The target was thioredoxin from Micrococcaceae: MATIEVTEATFPETIETNDIVFVDFWAEWCGPCKQFAPVYDAVSQKHDDITFAKVDTEAEQSLAAAAGITSIPTLMAFREKVLVFSQPGAMNATQFGELVDAVKGLDMKEVHEQVAQQQAAAQAGTPAEAPAADAPVQDEQKTN

The starting binder was this nanobody, numbered sequentially along its chain: EVQLVESGGGLVQAGGSLRLSCVASGITLSTYGTAWYRQPPGNERDWVATISDDQTYYADSVKGRFTVSRDNAKNTLYLQMNSLEPEDTATYYCWDFRGGIWGQGTLVTVSS

Modelled complex:
Amino acid sequence: MATIEVTEATFPETIETNDIVFVDFWAEWCGPCKQFAPVYDAVSQKHDDITFAKVDTEAEQSLAAAAGITSIPTLMAFREKVLVFSQPGAMNATQFGELVDAVKGLDMKEVHEQVAQQQAAAQAGTPAEAPAADAPVQDEQKTN
Amino acid sequence: EVQLVESGGGLVQAGGSLRLSCVASGITLSTYGTAWYRQPPGNERDWVATISDDQTYYADSVKGRFTVSRDNAKNTLYLQMNSLEPEDTATYYCWDFRGGIWGQGTLVTVSS
Repeated sequence: MATIEVTEATFPETIETNDIVFVDFWAEWCGPCKQFAPVYDAVSQKHDDITFAKVDTEAEQSLAAAAGITSIPTLMAFREKVLVFSQPGAMNATQFGELVDAVKGLDMKEVHEQVAQQQAAAQAGTPAEAPAADAPVQDEQKTN
Repeated sequence: EVQLVESGGGLVQAGGSLRLSCVASGITLSTYGTAWYRQPPGNERDWVATISDDQTYYADSVKGRFTVSRDNAKNTLYLQMNSLEPEDTATYYCWDFRGGIWGQGTLVTVSS
């Protein structure tokens, strides 16, 4: 499957509606990005079941900022809406192919259980009368 | 469970102002960027504004009228909407990059 261009407007739907999504954050001025692009494209042709997205960080500055991008290329992977991989730097076709296989091989039951445990721990400090989580409010020991 | 809860919507006359809030639980908004989107009646969802760290970004249609901000201590995203126009009528959603989730939305209706 060919790669797709993704924008700030389309990014949430892309993550929501596809099981596995890779995202290549790139820019035209970036030499290593241009070296990675043919690798990204070639691997994408081998995986019809995976969405390979590309984000032009010059055109999509708000999305790049939201993703915390500080260097390019950066490759991210989402599976079942969970960010499971984020790493700056280009990689060769063998490395990327191995990464794709690793993401496909994740135990997503375990991943979702870990996410649920993290969410439950964050919520545990918010009973009915507790202050908002992680808030150094003026009434810190007082209830509402 | 990660939740995003929007509030502050309502009916307002053109030229008026509203302030929307989005309270997050189960996720910390300060880790990645967060954004406001809106869905006008019968139309697709459009991007409105994004904040990441202290950097803000706006769709052209709202620049100079809307201000996005975030209170990390309260884990809350805000959208101050001024000089509202009938085309701003929509359900407004907050969205978080890391969580990949939407809130339930809050309806804003701008009458002429």

All structures and binding effects here are model predictions, and experiments might show something different.

The first variant, G26→H/G33→D, replaced two glycines in the binder's CDR1. G26 had only grazed the target's Q119, A122 and Q123, while G33 had made a backbone-to-backbone hydrogen bond with the target's helical residue A66. The prediction was for far looser binding than the starting design, which remained the template for further mutations. The complex could not be modelled with confidence. A backbone held that close to a helix may have left no room for a charged side chain at position 33, but the effects of the two mutations could not be separated.

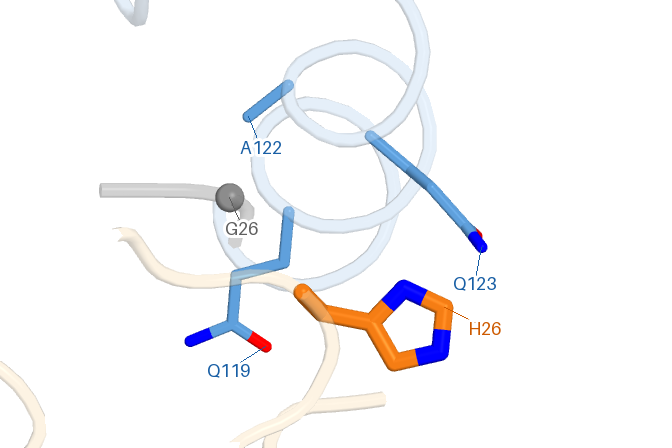
G26→H is shown with the target's Q119, A122 and Q123, with the old residue in gray, the new side chain in orange and target residues in blue. Throughout, dashed lines are the polar contacts of just the one model drawn; the text goes by what most predictions agree on, which may be fewer bonds.

S52→V changed a CDR2 serine that had rested against the target's A65 and hydrogen-bonded to its backbone. With valine installed, the nanobody was predicted to be an inferior binder. V52 made nonpolar contact with the target's A65 and A66, but had no hydroxyl to keep the hydrogen bond. The cost could have come from that lost bond or from fitting a branched side chain so close to the helix, and this variant alone did not distinguish the two.

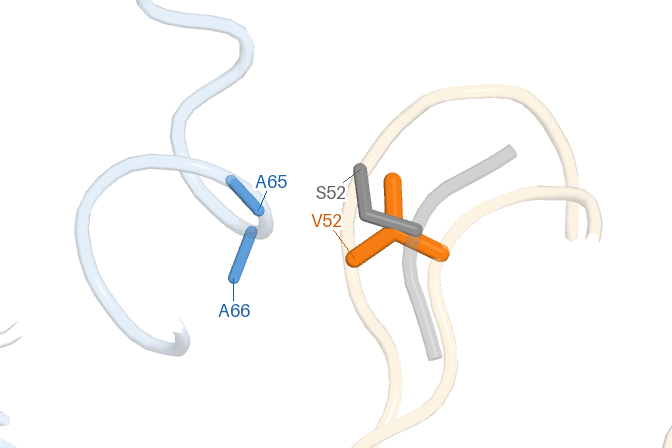
S52→V is shown beside the target's A65 and A66.

T50→R, also in CDR2, replaced a threonine that had hydrogen-bonded to the target's E8. In the model, this mutation disfavored binding relative to the template. R50 formed a salt bridge with E8, hydrogen-bonded to both the side chain and backbone of the target's S62, and lay against S62 and A66. Elsewhere, however, the binder's G33 lost its backbone bond to A66, its Y32 lost contact with the target's A67, and its F97 no longer reached the target's M76. Making room for the long arginine probably shifted the binder, so that attractive local chemistry came at the expense of the wider fit.

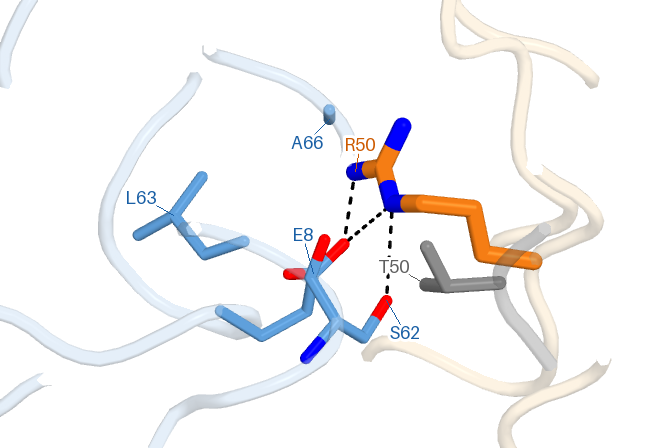
T50→R is shown among the target's E8, S62, L63 and A66.

G33→H changed only the CDR1 glycine whose backbone had bonded to that of the target's A66. Its predicted binding placed it far below the template. No reliable bound arrangement emerged, so there were no new contacts to interpret. This variant did show that a mutation at position 33 was enough to disrupt the modelled complex. Glycine has only a hydrogen where other residues carry a side chain, and an imidazole ring there probably kept the two backbones apart.

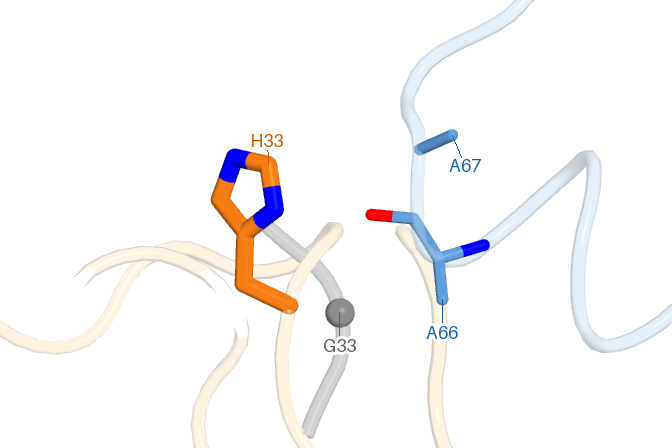
G33→H is shown with the target's A66 and A67, with the variant laid onto the template's pose.

G33→D/F97→Y paired a mutation at the same glycine with one in CDR3. The binder's F97 had sat in a hydrophobic patch formed by the target's helical residues F11, L63, A66 and A67 and its strand residues M76 and F78. Carrying both mutations, the binder was expected to bind far worse than the template, and it could not be placed confidently on the target. Aspartate brought charge to a close backbone contact, and tyrosine brought a hydroxyl to a nonpolar surface. Either could have been costly, since polar groups give up their bonds to water when buried.

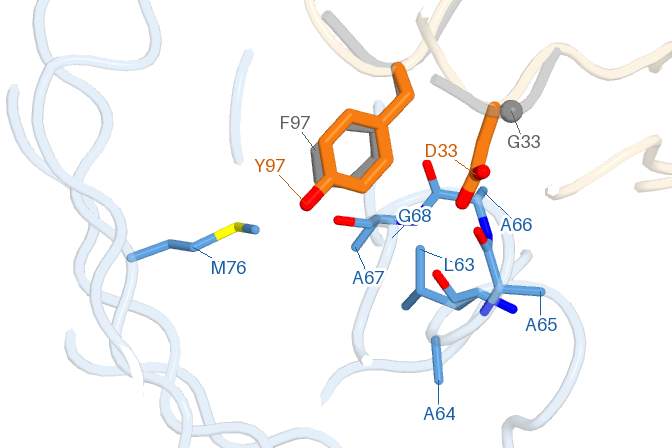
G33→D/F97→Y is shown laid onto the template's pose, with the target's L63 through G68 and M76.

G26→A/F97→Y added a methyl group at the binder's glancing contact with the target's Q119, A122 and Q123, and again put tyrosine in place of the phenylalanine in the hydrophobic patch. The model marked this as probably a much worse binder than the template and gave no dependable structure for the complex. G33 was intact, so the cause lay elsewhere. The hydroxyl may have disturbed the patch, or alanine may have restricted a CDR1 backbone shape that glycine allowed, but neither mutation was isolated here.

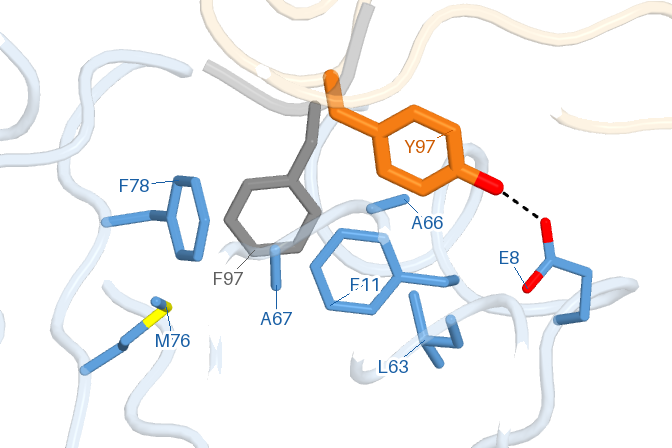
The F97→Y mutation of G26→A/F97→Y is shown with the target's E8, F11, L63, A66, A67, M76 and F78.

T50→P/F97→Y altered both the CDR2 threonine that had bonded to the target's E8 and the CDR3 ring that had nestled among the target's F11, M76, F78 and their neighbors. Binding was predicted to be far looser than the template's, again with no trustworthy placement of the binder. Proline lacks both threonine's hydroxyl and a backbone amide hydrogen, so it could have removed the bond to E8 and distorted the start of CDR2. How much of the loss belonged to proline and how much to tyrosine remained unknown.

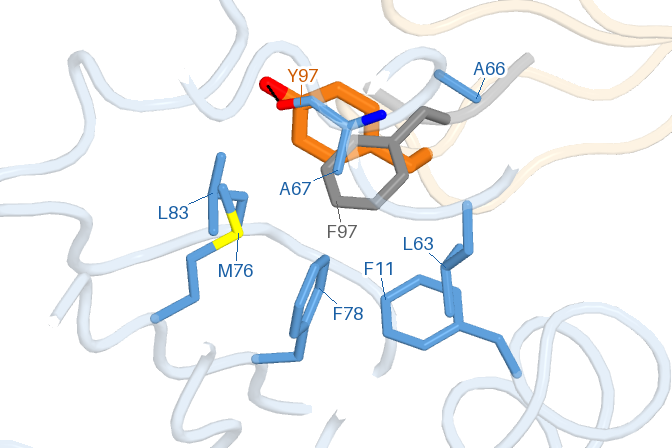
The F97→Y mutation of T50→P/F97→Y is shown with the target's F11, L63, A66, A67, M76, F78 and L83.

Y57→L replaced a CDR2 tyrosine that had lain across Q61, S62 and A65 on a target helix. With leucine installed, the nanobody was expected to prove a far inferior binder to the template. The model found no convincing way to seat it, so the reason could only be inferred from the old contacts. A broad, flat ring can cover a shallow helical surface that a shorter, branched side chain cannot, and hydrophobic character alone was apparently not enough.

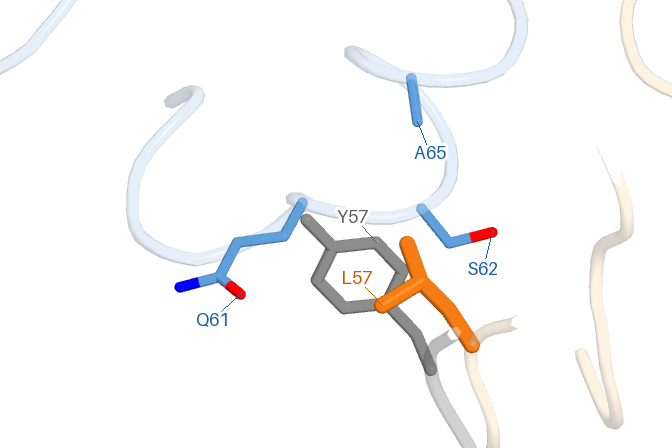
Y57→L is shown against the target's Q61, S62 and A65.

G33→F put a nonpolar aromatic residue at the CDR1 backbone contact with the target's A66. This mutation was computed to disfavor binding strongly relative to the template, and it left the binding geometry unresolved. Phenylalanine might seem a natural partner for an alanine-rich stretch of helix, yet it fared as the more polar histidine had. That pointed to a lack of space at position 33 as the likely problem.

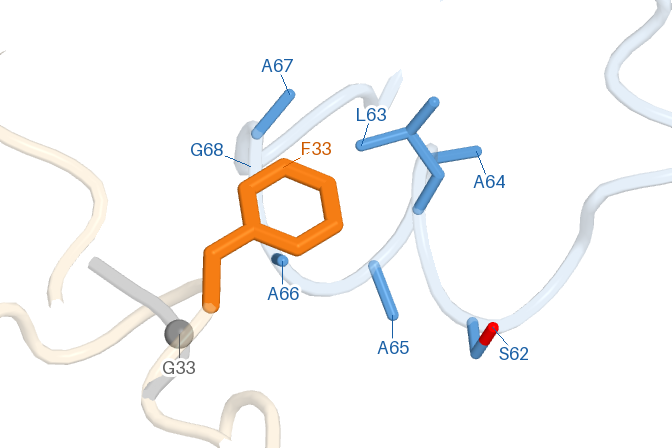
G33→F is shown laid onto the template's pose, beside the target's S62 through G68.

S52→A removed the hydroxyl from the CDR2 serine that had touched the target's A65 and bonded to its backbone. Predicted binding placed this variant above the starting design, and it became the new template. A52 kept the contact with A65 without the hydrogen bond. Both alanine and valine gave up that bond, so its loss was an unlikely explanation for valine's result. The position seemed instead to favor a small side chain, and serine's bond may not have repaid the cost of taking its hydroxyl out of water.

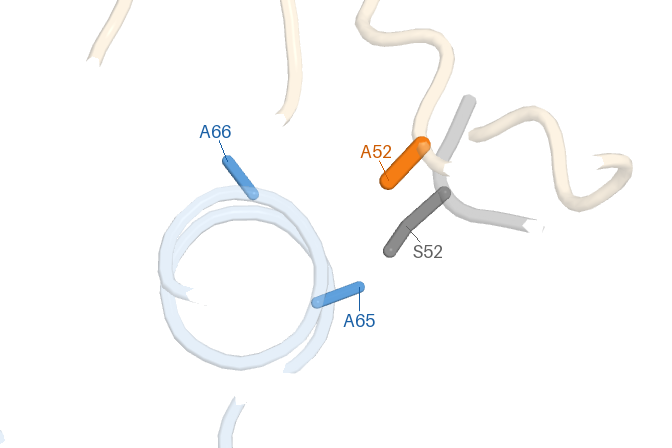
S52→A is shown beside the target's A65 and A66.

Y32→L, made on the template carrying A52, replaced a CDR1 tyrosine that had leaned on the target's A67 and L83. By prediction, this was probably a worse binder than the template. L32 only brushed the target's A66 and G68, and held neither of the former contacts. Leucine apparently lacked the reach and flat face needed to span from the helix bearing A67 to the strand bearing L83.

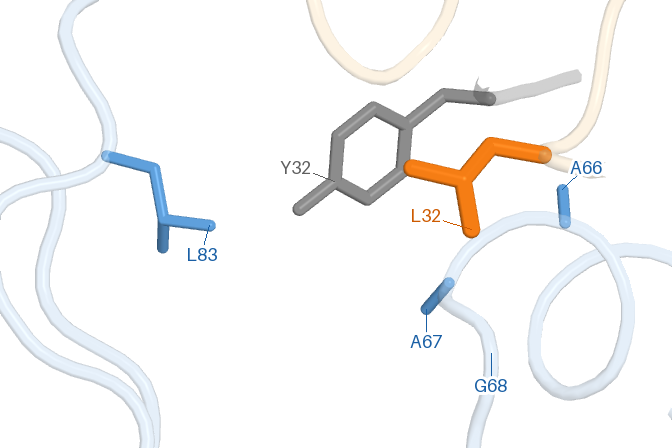
Y32→L is shown with the target's A66, A67, G68 and L83.

F97→Y was then made alone, adding a hydroxyl to the CDR3 ring that had contacted the target's F11, L63, A66, A67, M76 and F78. Carrying it, the binder was predicted to bind worse than the template. Y97 hydrogen-bonded to the target's E8 and stayed against F11, L63 and A66, but no longer engaged A67, M76 or F78. The binder also gained a backbone hydrogen bond from its E1 to the target's Q123 and a salt bridge from its R45 to the target's E16, while its Y32 lost contact with the target's L83.

The ring probably turned away from the hydrophobic patch to give its hydroxyl a partner, and the new polar contacts did not compensate. The penalty was smaller than in the double mutants containing tyrosine, suggesting that their other mutations had contributed, although those variants also lacked A52.

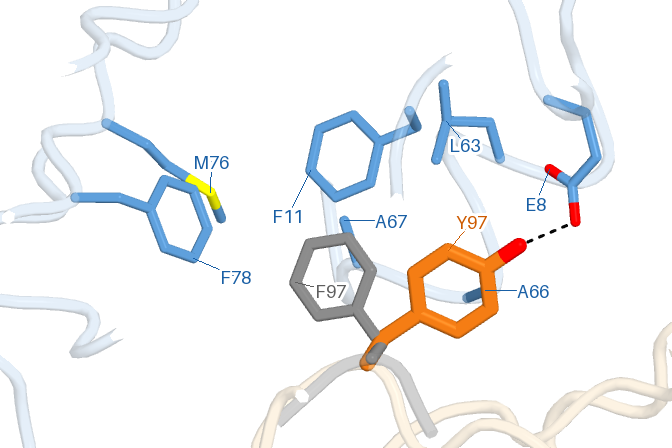
F97→Y is shown among the target's E8, F11, L63, A66, A67, M76 and F78.

G33→M introduced a flexible, unbranched side chain where the CDR1 glycine had bonded to the backbone of the target's A66. Modelled binding was far looser than the template's, and no credible complex was obtained. Methionine can bend into spaces that exclude a rigid ring, so the result strengthened the inference that there was little free space here. Every variant that replaced G33 had fared far worse, whether the new residue was charged, aromatic or flexible.

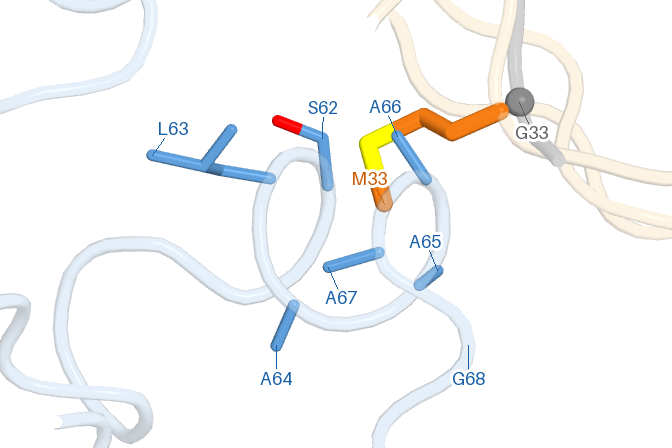
G33→M is shown laid onto the template's pose, next to the target's S62 through G68.

G100→L gave a side chain to a CDR3 glycine that had made only faint contact with K81 in a target loop. With leucine installed, the nanobody was predicted to be a superior binder, and this variant, carrying A52 and L100, became the template. L100 settled against the target's F78, K81 and V82. The binder's W47 also gained contact with the target's A9, while its Y32 and F97 lost their respective contacts with the target's L83 and L63. Unlike G33, this glycine seemed to have faced unused space, where a hydrophobic side chain could extend the interface.

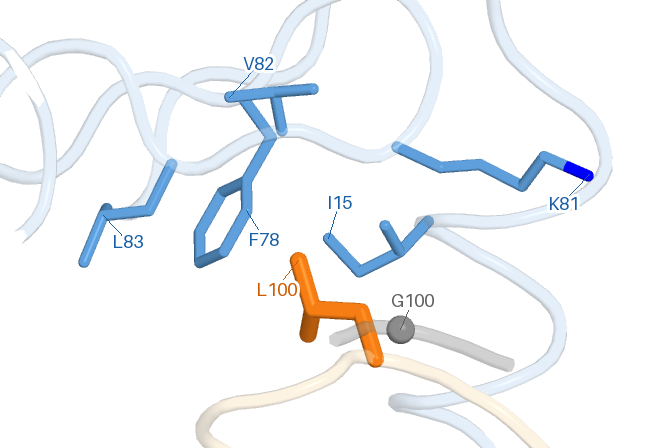
G100→L is shown with the target's I15, F78, K81, V82 and L83.

G99→Y/L100→M changed adjacent CDR3 residues. G99 had made no steady contact with the target, while L100 had rested on the target's F78, K81 and V82. Together the mutations were predicted to favor binding over the template, and both were kept. Y99 lay against the target's Q119, and M100 retained F78 and K81 while exchanging V82 for the target's F11 and I15. The binder's Y32 and F97 regained the target's L83 and L63, and its Y37 and W47 lost contact with the target's A9. Methionine's longer, flexible chain may have fitted further into the hydrophobic patch while tyrosine covered new surface, but neither could be credited separately.

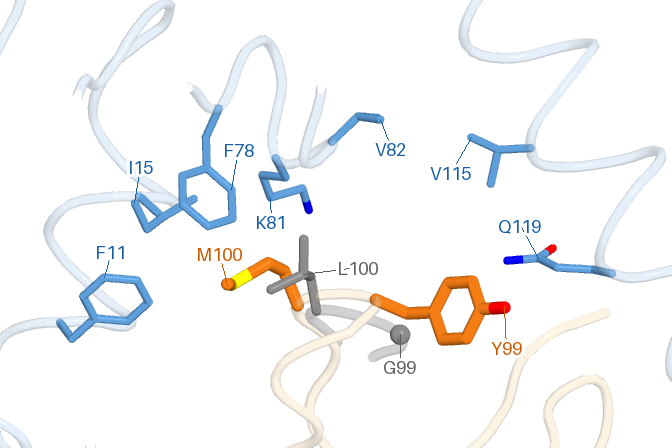
G99→Y/L100→M is shown with the target's F11, I15, F78, K81, V82, V115 and Q119.

The best design overall carried S52→A/G99→Y/G100→M relative to the start, had a confidently modelled interface, and was predicted to bind far better than the starting nanobody.

Its sequence was: EVQLVESGGGLVQAGGSLRLSCVASGITLSTYGTAWYRQPPGNERDWVATIADDQTYYADSVKGRFTVSRDNAKNTLYLQMNSLEPEDTATYYCWDFRYMIWGQGTLVTVSS

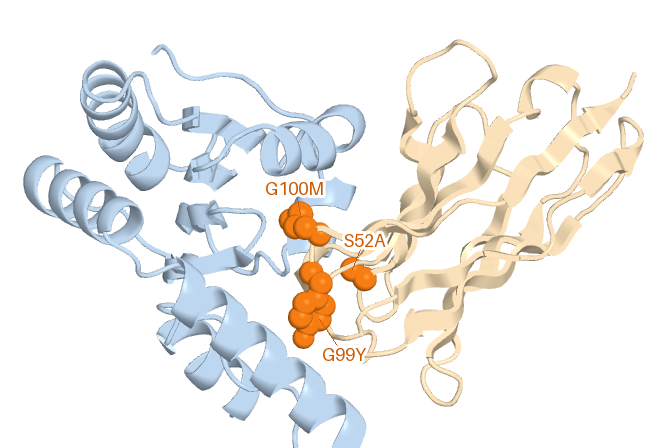
The whole final complex is shown with the target in pale blue, the binder in pale orange and the side chains that differ from the start as orange spheres.

The predictions favored a binder that covered the target's hydrophobic patch around F11, M76 and F78 while staying close against the helix bearing A66. That meant phenylalanine at binder position 97, glycine at 33, and tyrosine over leucine at both 32 and 57. Position 52 did best with a small, nonpolar alanine. Position 100 benefited from a sizeable hydrophobic side chain, either leucine or, better still in combination with Y99, methionine.

Around that core, the favored design held the target's E8 through hydrogen bonds from the binder's T50, Y37 and W47. The binder's W95 covered the target's F11 and P12, its W102 met P12 and E16, and its V2 joined Y99 at the target's Q119. Y37, W47, W95, W102 and V2 were never mutated, so their importance rested on modelled contacts alone.

The predictions argued against adding bulk at binder position 33, branching at 52, a long arginine at 50 or a hydroxyl on the ring at 97. Proline at 50 and replacements of G26 appeared only in poorly faring pairs and remained untested alone. New hydrogen bonds and salt bridges did not improve predicted binding when they came at the cost of the backbone bond to the target's A66 or the fit of the binder's ring at 97.